Client: The target is a phosphopantetheine-binding protein from Actinomycetes.

Target sequence: MSDRITEESFVAAFSAALEEVTEEPLPPGFTLDSKFIDLDLDSMSRLEVITCLEDRLQQVIGDRMLGQSFTPRDLLDALNERSSGEKD

Starting minibinder: SPSTRKLNPEQAREEIERLIPEARERFKVRKARMVRRATRRAVAIAEAGDVEGAVADHQKRMGLIPAYIPRRFRQQVAKIVRDALARL

Predicted starting complex, target first:
Amino acid sequence: MSDRITEESFVAAFSAALEEVTEEPLPPGFTLDSKFIDLDLDSMSRLEVITCLEDRLQQVIGDRMLGQSFTPRDLLDALNERSSGEKD
Amino acid sequence: SPSTRKLNPEQAREEIERLIPEARERFKVRKARMVRRATRRAVAIAEAGDVEGAVADHQKRMGLIPAYIPRRFRQQVAKIVRDALARL
């Protein structure tokens, strides 16, 4: 079983990325189902968070994948689907 | 961590003068990380076969950093000053 990203490791990486960029604690009530739009980040801060997350996960999050993702869970699911490849 | 201890004016000045250079160094490191991450991302896009997209992505991100990092540094300096003055 290769390199599936667990919820726990993704939450840790995303939380660390967000805290690195904002220098603030996570918002109260944050979950993987919180919408990106509700994180109150300007566009450059959002780009920095995603880039930091890529580095922490050692993954590339393409613009298409990011544009199709409304929550961190959407990203997690997309990354895991890409890594596993679909098999018949 | 922020102190709640009251400061006299000379102490507030000393706190500000101590913290601003520390923030300046932190933002130099953060700028370097953003540059490295932008380069790593562009290489990954190119390796996936989209050389023109990689160049465009790199130019876009590198072009944004010179305005972004100084803005975030100025925001941090303003916070340092406000926090010290609030303790007078």

Consultant: All structures and binding effects discussed here are computed, not measured.

Client: What happens to predicted binding if we go with R40->N and L64->V in the binder?

Consultant: It gets much weaker. In the parent sequence, R40 forms a salt bridge with target D55 and L64 rests against target M44, whereas the mutant has no reliable placement. Losing the charge or shortening the hydrophobic side chain could each be responsible.

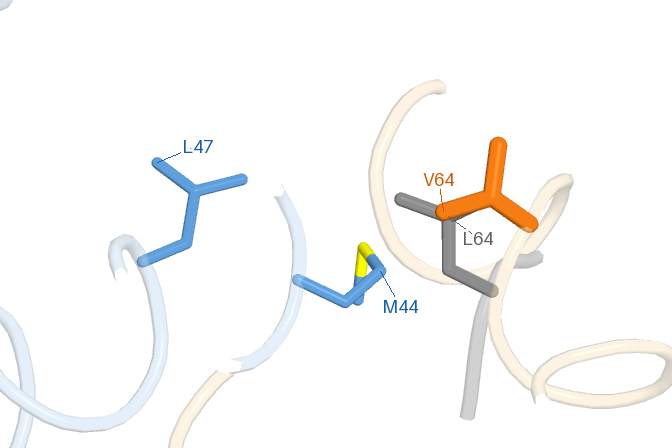
L64->V near target M44 and L47, with the old side chain gray, the new one orange and target residues blue. Each close-up shows one of several predicted models, with close polar atoms joined by dashes; the text follows the consensus of the predictions, so the two can differ.

Client: Does R36->E cost us anything in binding to the target?

Consultant: No cost; predicted binding roughly holds. Neither side chain at this first-helix position keeps a lasting contact with the target, which may be why the charge reversal is tolerated. The parent sequence keeps R36.

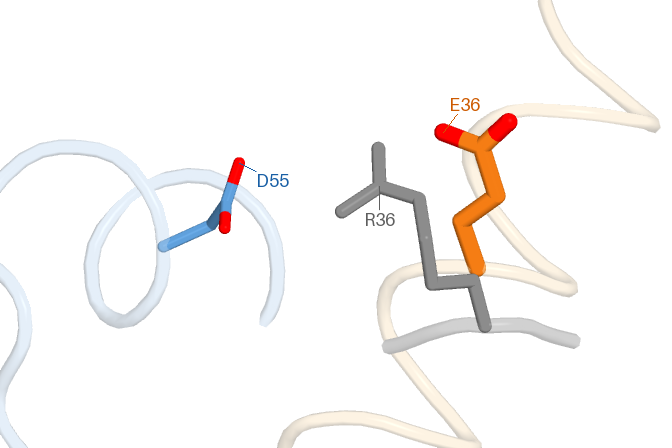
R36->E, shown with target D55.

Client: I'd welcome your opinion on whether R26->K with R72->W pushes affinity up or down.

Consultant: Far down, by prediction. Binder R26 pairs with target E23, and binder R72 hydrogen-bonds to the backbone of target V21. The mutant finds no dependable fit. Lysine has less reach, and tryptophan is bulky and uncharged, but their effects can't be separated.

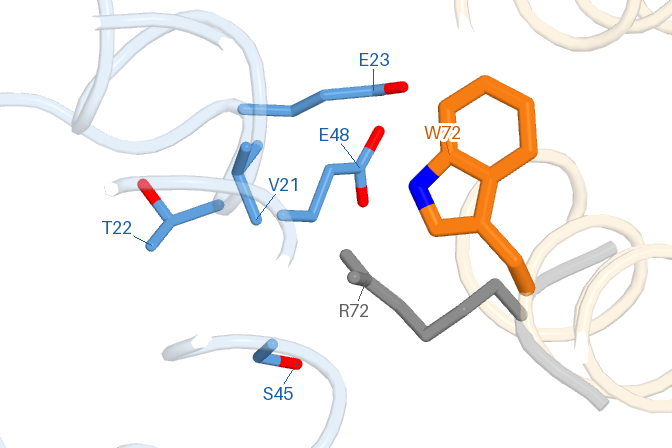
R72->W laid onto the parent's pose, with target V21, E23, S45 and E48.

Client: Describe the change in predicted affinity resulting from Y68->I.

Consultant: Predicted affinity falls sharply. Y68, on the binder's second helix, lies against target M44, S45 and E48 and hydrogen-bonds to that glutamate. Isoleucine has neither the broad ring nor the hydroxyl, which probably explains why no convincing complex emerges.

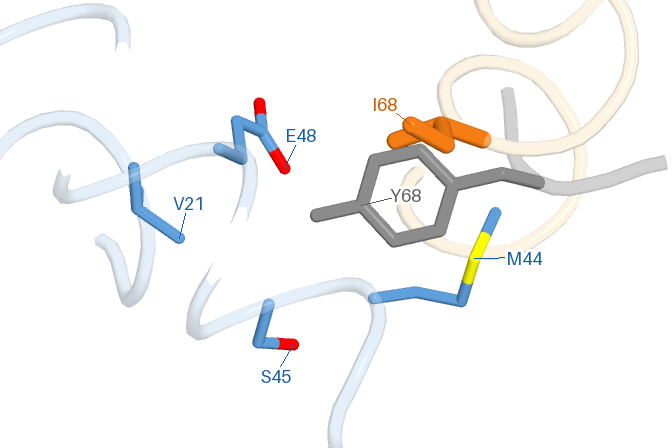
Y68->I beside target V21, M44, S45 and E48.

Client: What happens to binding with F27->A and R61->M?

Consultant: It's predicted to weaken. Binder M61 still touches target L47 but lacks the arginine's hydrogen bond to target T51, and alanine drops F27's faint contact with target E23. The binder shifts: its R72 gains a salt bridge to target E23, and its R74 replaces R71 opposite target D42, while some packing on target V21 and S45 goes. The new contacts apparently don't repay the losses.

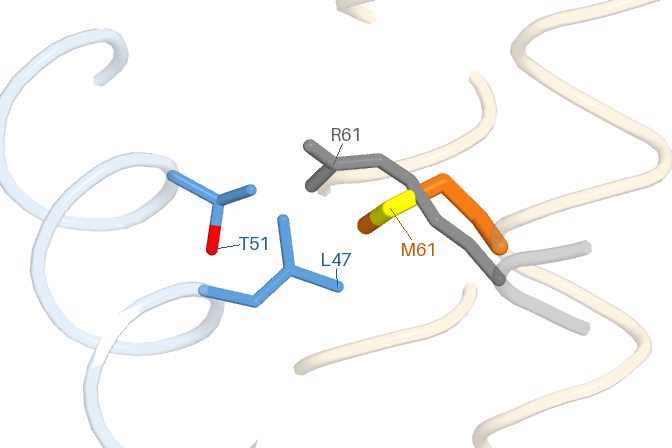
R61->M beside target L47 and T51.

Client: Does R30->H cost us any binding?

Consultant: Yes, a great deal of predicted binding is lost. Binder R30 bridges target E23 and E48, and both leans on target V21 and hydrogen-bonds to its backbone. Histidine, shorter and mostly neutral, probably can't span that network, and the binder's placement becomes uncertain.

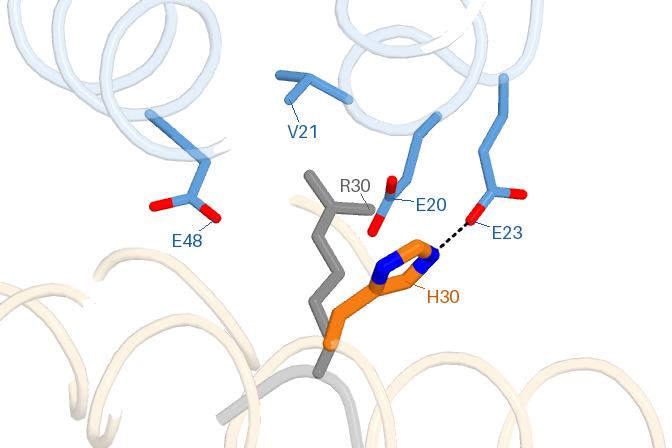
R30->H among target E20, V21, E23 and E48.

Client: In your opinion, does R30->Q with R72->L push affinity up or down?

Consultant: Down steeply, in the prediction, with no settled arrangement on the target. Both arginines donate hydrogen bonds to the backbone of target V21. Leucine's side chain can't do that, and glutamine can't replace R30's salt bridges. Either loss could contribute.

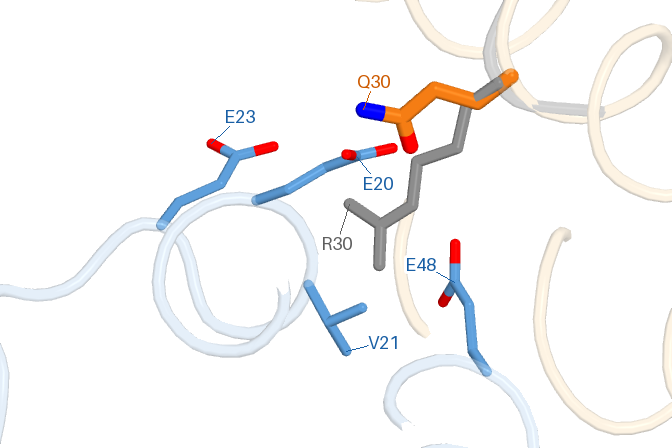
R30->Q laid onto the parent's pose, with target E20, V21, E23 and E48.

Client: Describe how predicted affinity changes with F27->S.

Consultant: It falls a long way, and the mutant has no clear docking position. Binder F27 only grazes target E23, so target contacts don't explain this. The ring may instead support the binder's own fold.

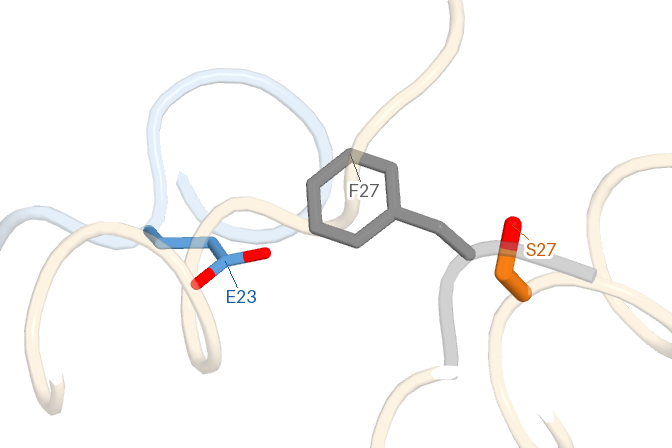
F27->S laid onto the parent's pose, near target E23.

Client: What happens to binding if we go with K31->Y?

Consultant: It improves greatly in the prediction, and this mutant becomes the parent sequence. Neither residue holds a steady contact with the target, but the binder resettles. Its R30 now presses against target E48 and its R33 against target T51 and C52, while its R37 gives up the salt bridge to target E20 and packing on C52 and D55. The benefit seems indirect, perhaps through how the first helix sits.

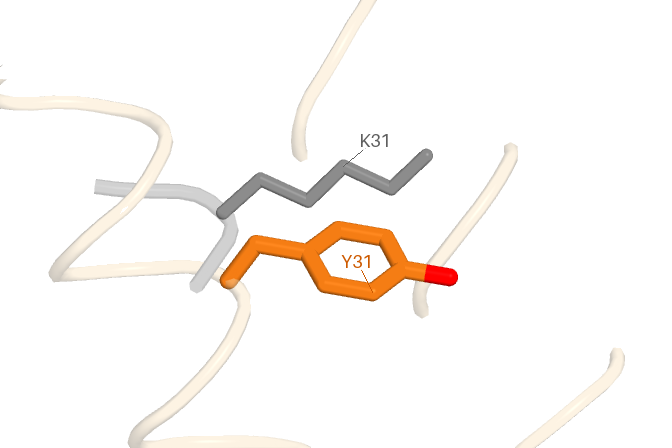
K31->Y, with no target residue close enough to draw.

Client: Does R61->W cost us anything in binding?

Consultant: No, it gains predicted binding and is carried forward. In the shifted parent, binder R61 pairs with target D63. Tryptophan instead lies against target M44 and L47. Covering those hydrophobic side chains with a large ring plausibly outweighs losing that salt bridge and two others, from binder R26 and R36.

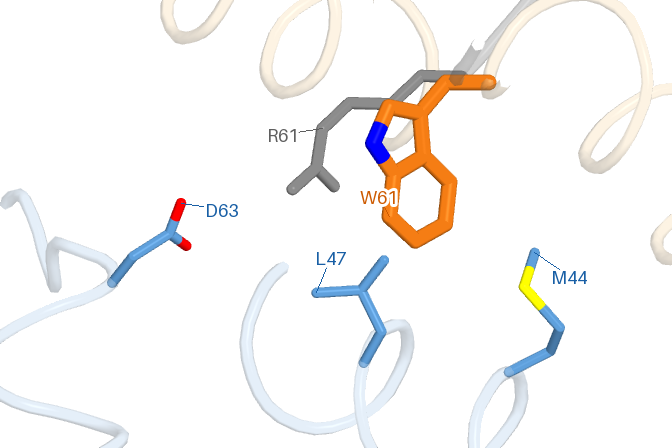
R61->W with target M44, L47 and D63.

Client: I'd welcome your view on whether R33->P with L64->V moves affinity up or down.

Consultant: Down heavily, as computed, leaving no credible complex. Binder R33 now bridges target E20 and D55 and touches target T51 and C52. Proline removes the charge and may distort the helix, though valine could also weaken position 64's contact with target M44.

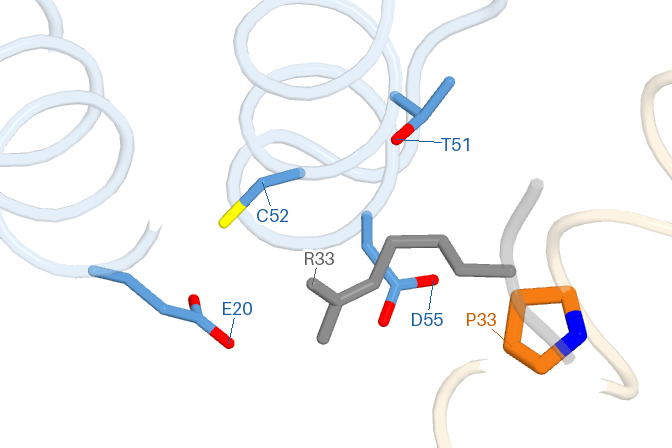
R33->P laid onto the parent's pose, with target E20, T51, C52 and D55.

Client: Describe the change in predicted affinity from R37->P.

Consultant: Predicted affinity drops severely. Binder R37 lies along target L47 and T51, forms salt bridges with target E54 and D63, and hydrogen-bonds to the backbone of target I61. Proline retains only the T51 contact and may strain the helix too.

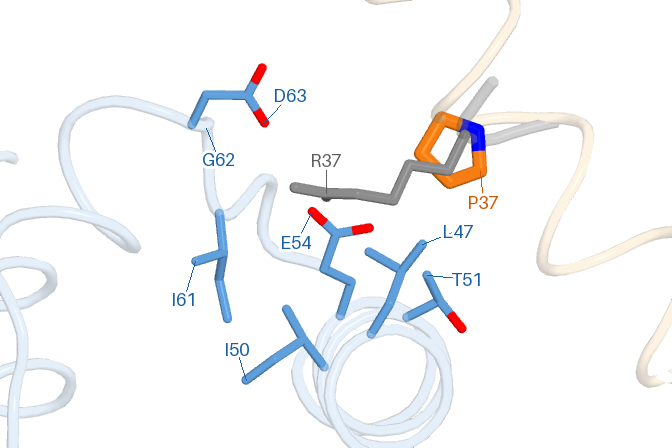
R37->P with target L47, T51, E54, I61 and D63.

Client: What happens to binding with I65->N?

Consultant: It's predicted to get much weaker. Both residues merely brush target M44, and the mutant even adds contacts elsewhere, so the interface offers no explanation. A polar side chain here might disturb the binder's hydrophobic core.

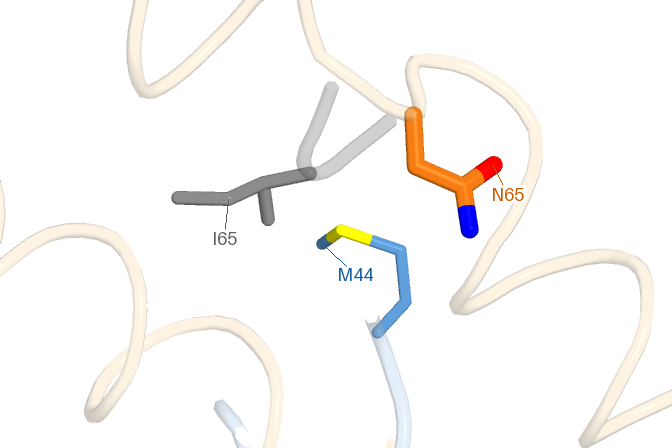
I65->N near target M44, with the old binder laid onto the new pose.

Client: Does F27->N cost us binding?

Consultant: Yes, the predicted loss is large, and the binder has no well-defined position. Its slight contact with target E23 seems too small to account for that. As with serine, a small polar residue may be unable to fill the ring's structural role.

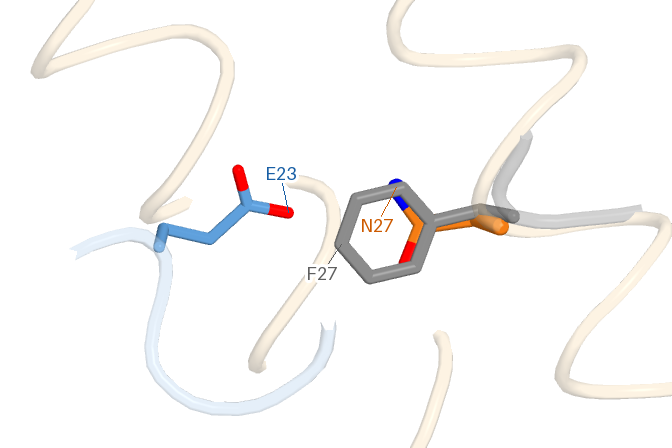
F27->N laid onto the parent's pose, near target E23.

Client: Would you expect F27->R with K79->Y to push affinity up or down?

Consultant: Down, by a wide predicted margin. Both original residues only skim target E23, yet the mutant can't be placed reliably. That fits a need for F27, even with an acidic neighbor available to arginine, but the tyrosine's share is unknown.

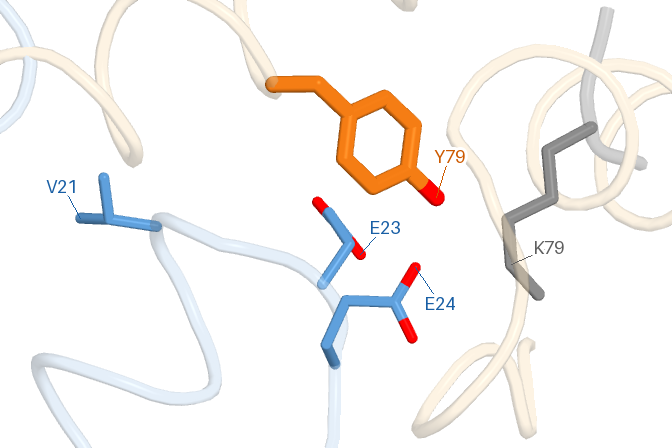
K79->Y laid onto the parent's pose, with target V21, E23 and E24.

Client: Describe what R41->L does to predicted affinity.

Consultant: Predicted affinity holds about steady. Leucine makes no lasting target contact, and target D63 loses its salt bridges to binder R41 and R37. Meanwhile binder R26 and R36 regain theirs with target E23 and D55, which may compensate. The parent sequence keeps R41.

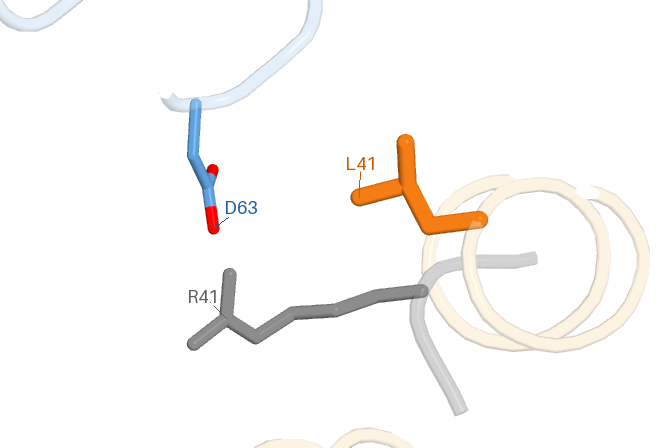
R41->L near target D63.

Client: What happens to binding if we go with R33->Y and L64->Y?

Consultant: Predicted binding gets far weaker, with no trustworthy bound arrangement. Tyrosine can't reproduce R33's salt bridges to target E20 and D55, and it may crowd the spot where binder L64 meets target M44. Neither mutation can be singled out.

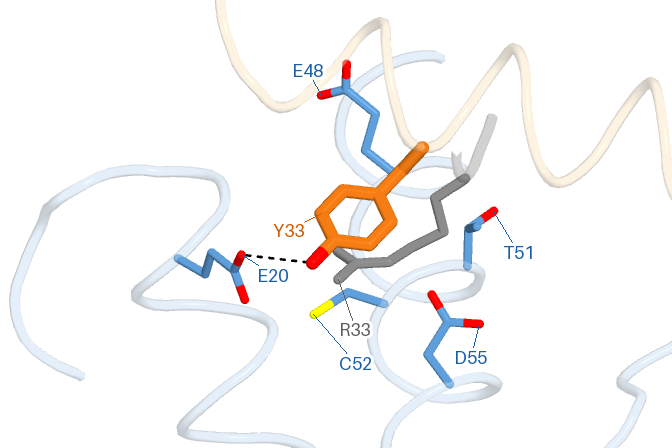
R33->Y with target E20, E48, T51, C52 and D55.

Client: Does R40->Y cost us anything against the target?

Consultant: Yes, much of the predicted binding. Binder R40 now pairs with target E54 and rests on target V60, and tyrosine maintains neither contact. Binder R37 also leaves target L47, and binder W61 leaves target M44, suggesting that R40 helps seat its neighbors.

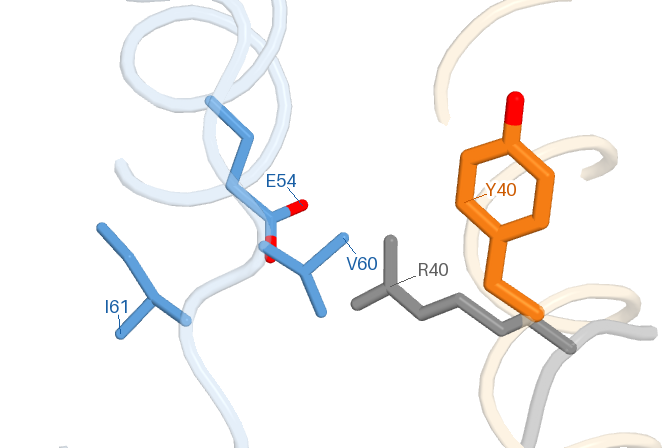
R40->Y near target E54, V60 and I61.

Client: I'd welcome your opinion on whether P66->K with K79->T pushes affinity up or down.

Consultant: Up, according to the prediction, and both are kept. Position 66 has no stable target contact before or after, and threonine drops K79's marginal contact with target E23, so contacts don't explain the gain. Replacing proline may steady the second helix, but neither mutation is tested alone.

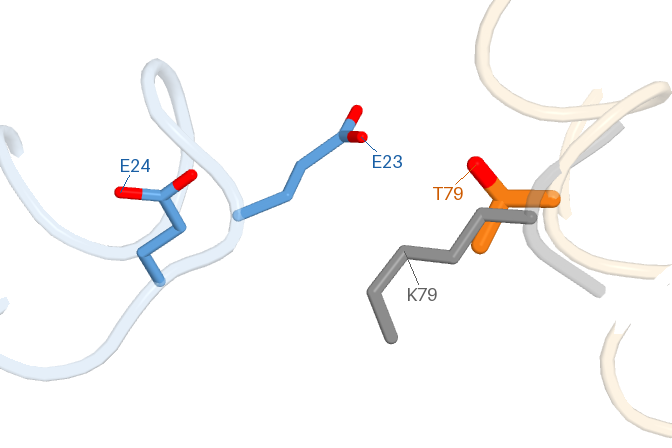
K79->T near target E23 and E24.

Client: Which design comes out best overall?

Consultant: The one carrying K31->Y, R61->W, P66->K and K79->T. It is predicted to bind far better than the start, with a confidently modelled interface.

Final sequence: SPSTRKLNPEQAREEIERLIPEARERFKVRYARMVRRATRRAVAIAEAGDVEGAVADHQKWMGLIKAYIPRRFRQQVATIVRDALARL

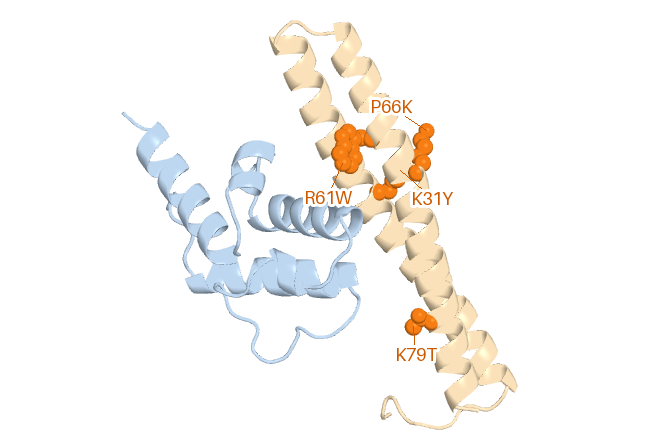
The final complex, with the target pale blue, the binder pale orange and the mutated side chains as orange spheres.

Client: So what does this target want from a binder?

Consultant: The predictions favor a row of first-helix arginines, long enough to lie across the target and reach its acidic groups. Binder R30 meets target E23 and E48, R33 meets target E20 and D55, R37 meets target E54 and D63, and R40 meets target E54. Binder R36 and R41 appear more replaceable.

On the second helix, they favor hydrophobic and aromatic side chains: W61, L64 and Y68 gather around target M44, with the tryptophan also covering target L47 and the tyrosine hydrogen-bonding to target S45 and E48. Binder R72 adds hydrogen bonds to target V21 and S45, though its importance, like L64's, is never isolated.

Residues with little direct contact matter too: the predictions favor binder F27, Y31 and I65, and K66 together with T79. They argue against small polar residues at 27 or 65, proline within the first helix, and giving up Y68 or the central arginines.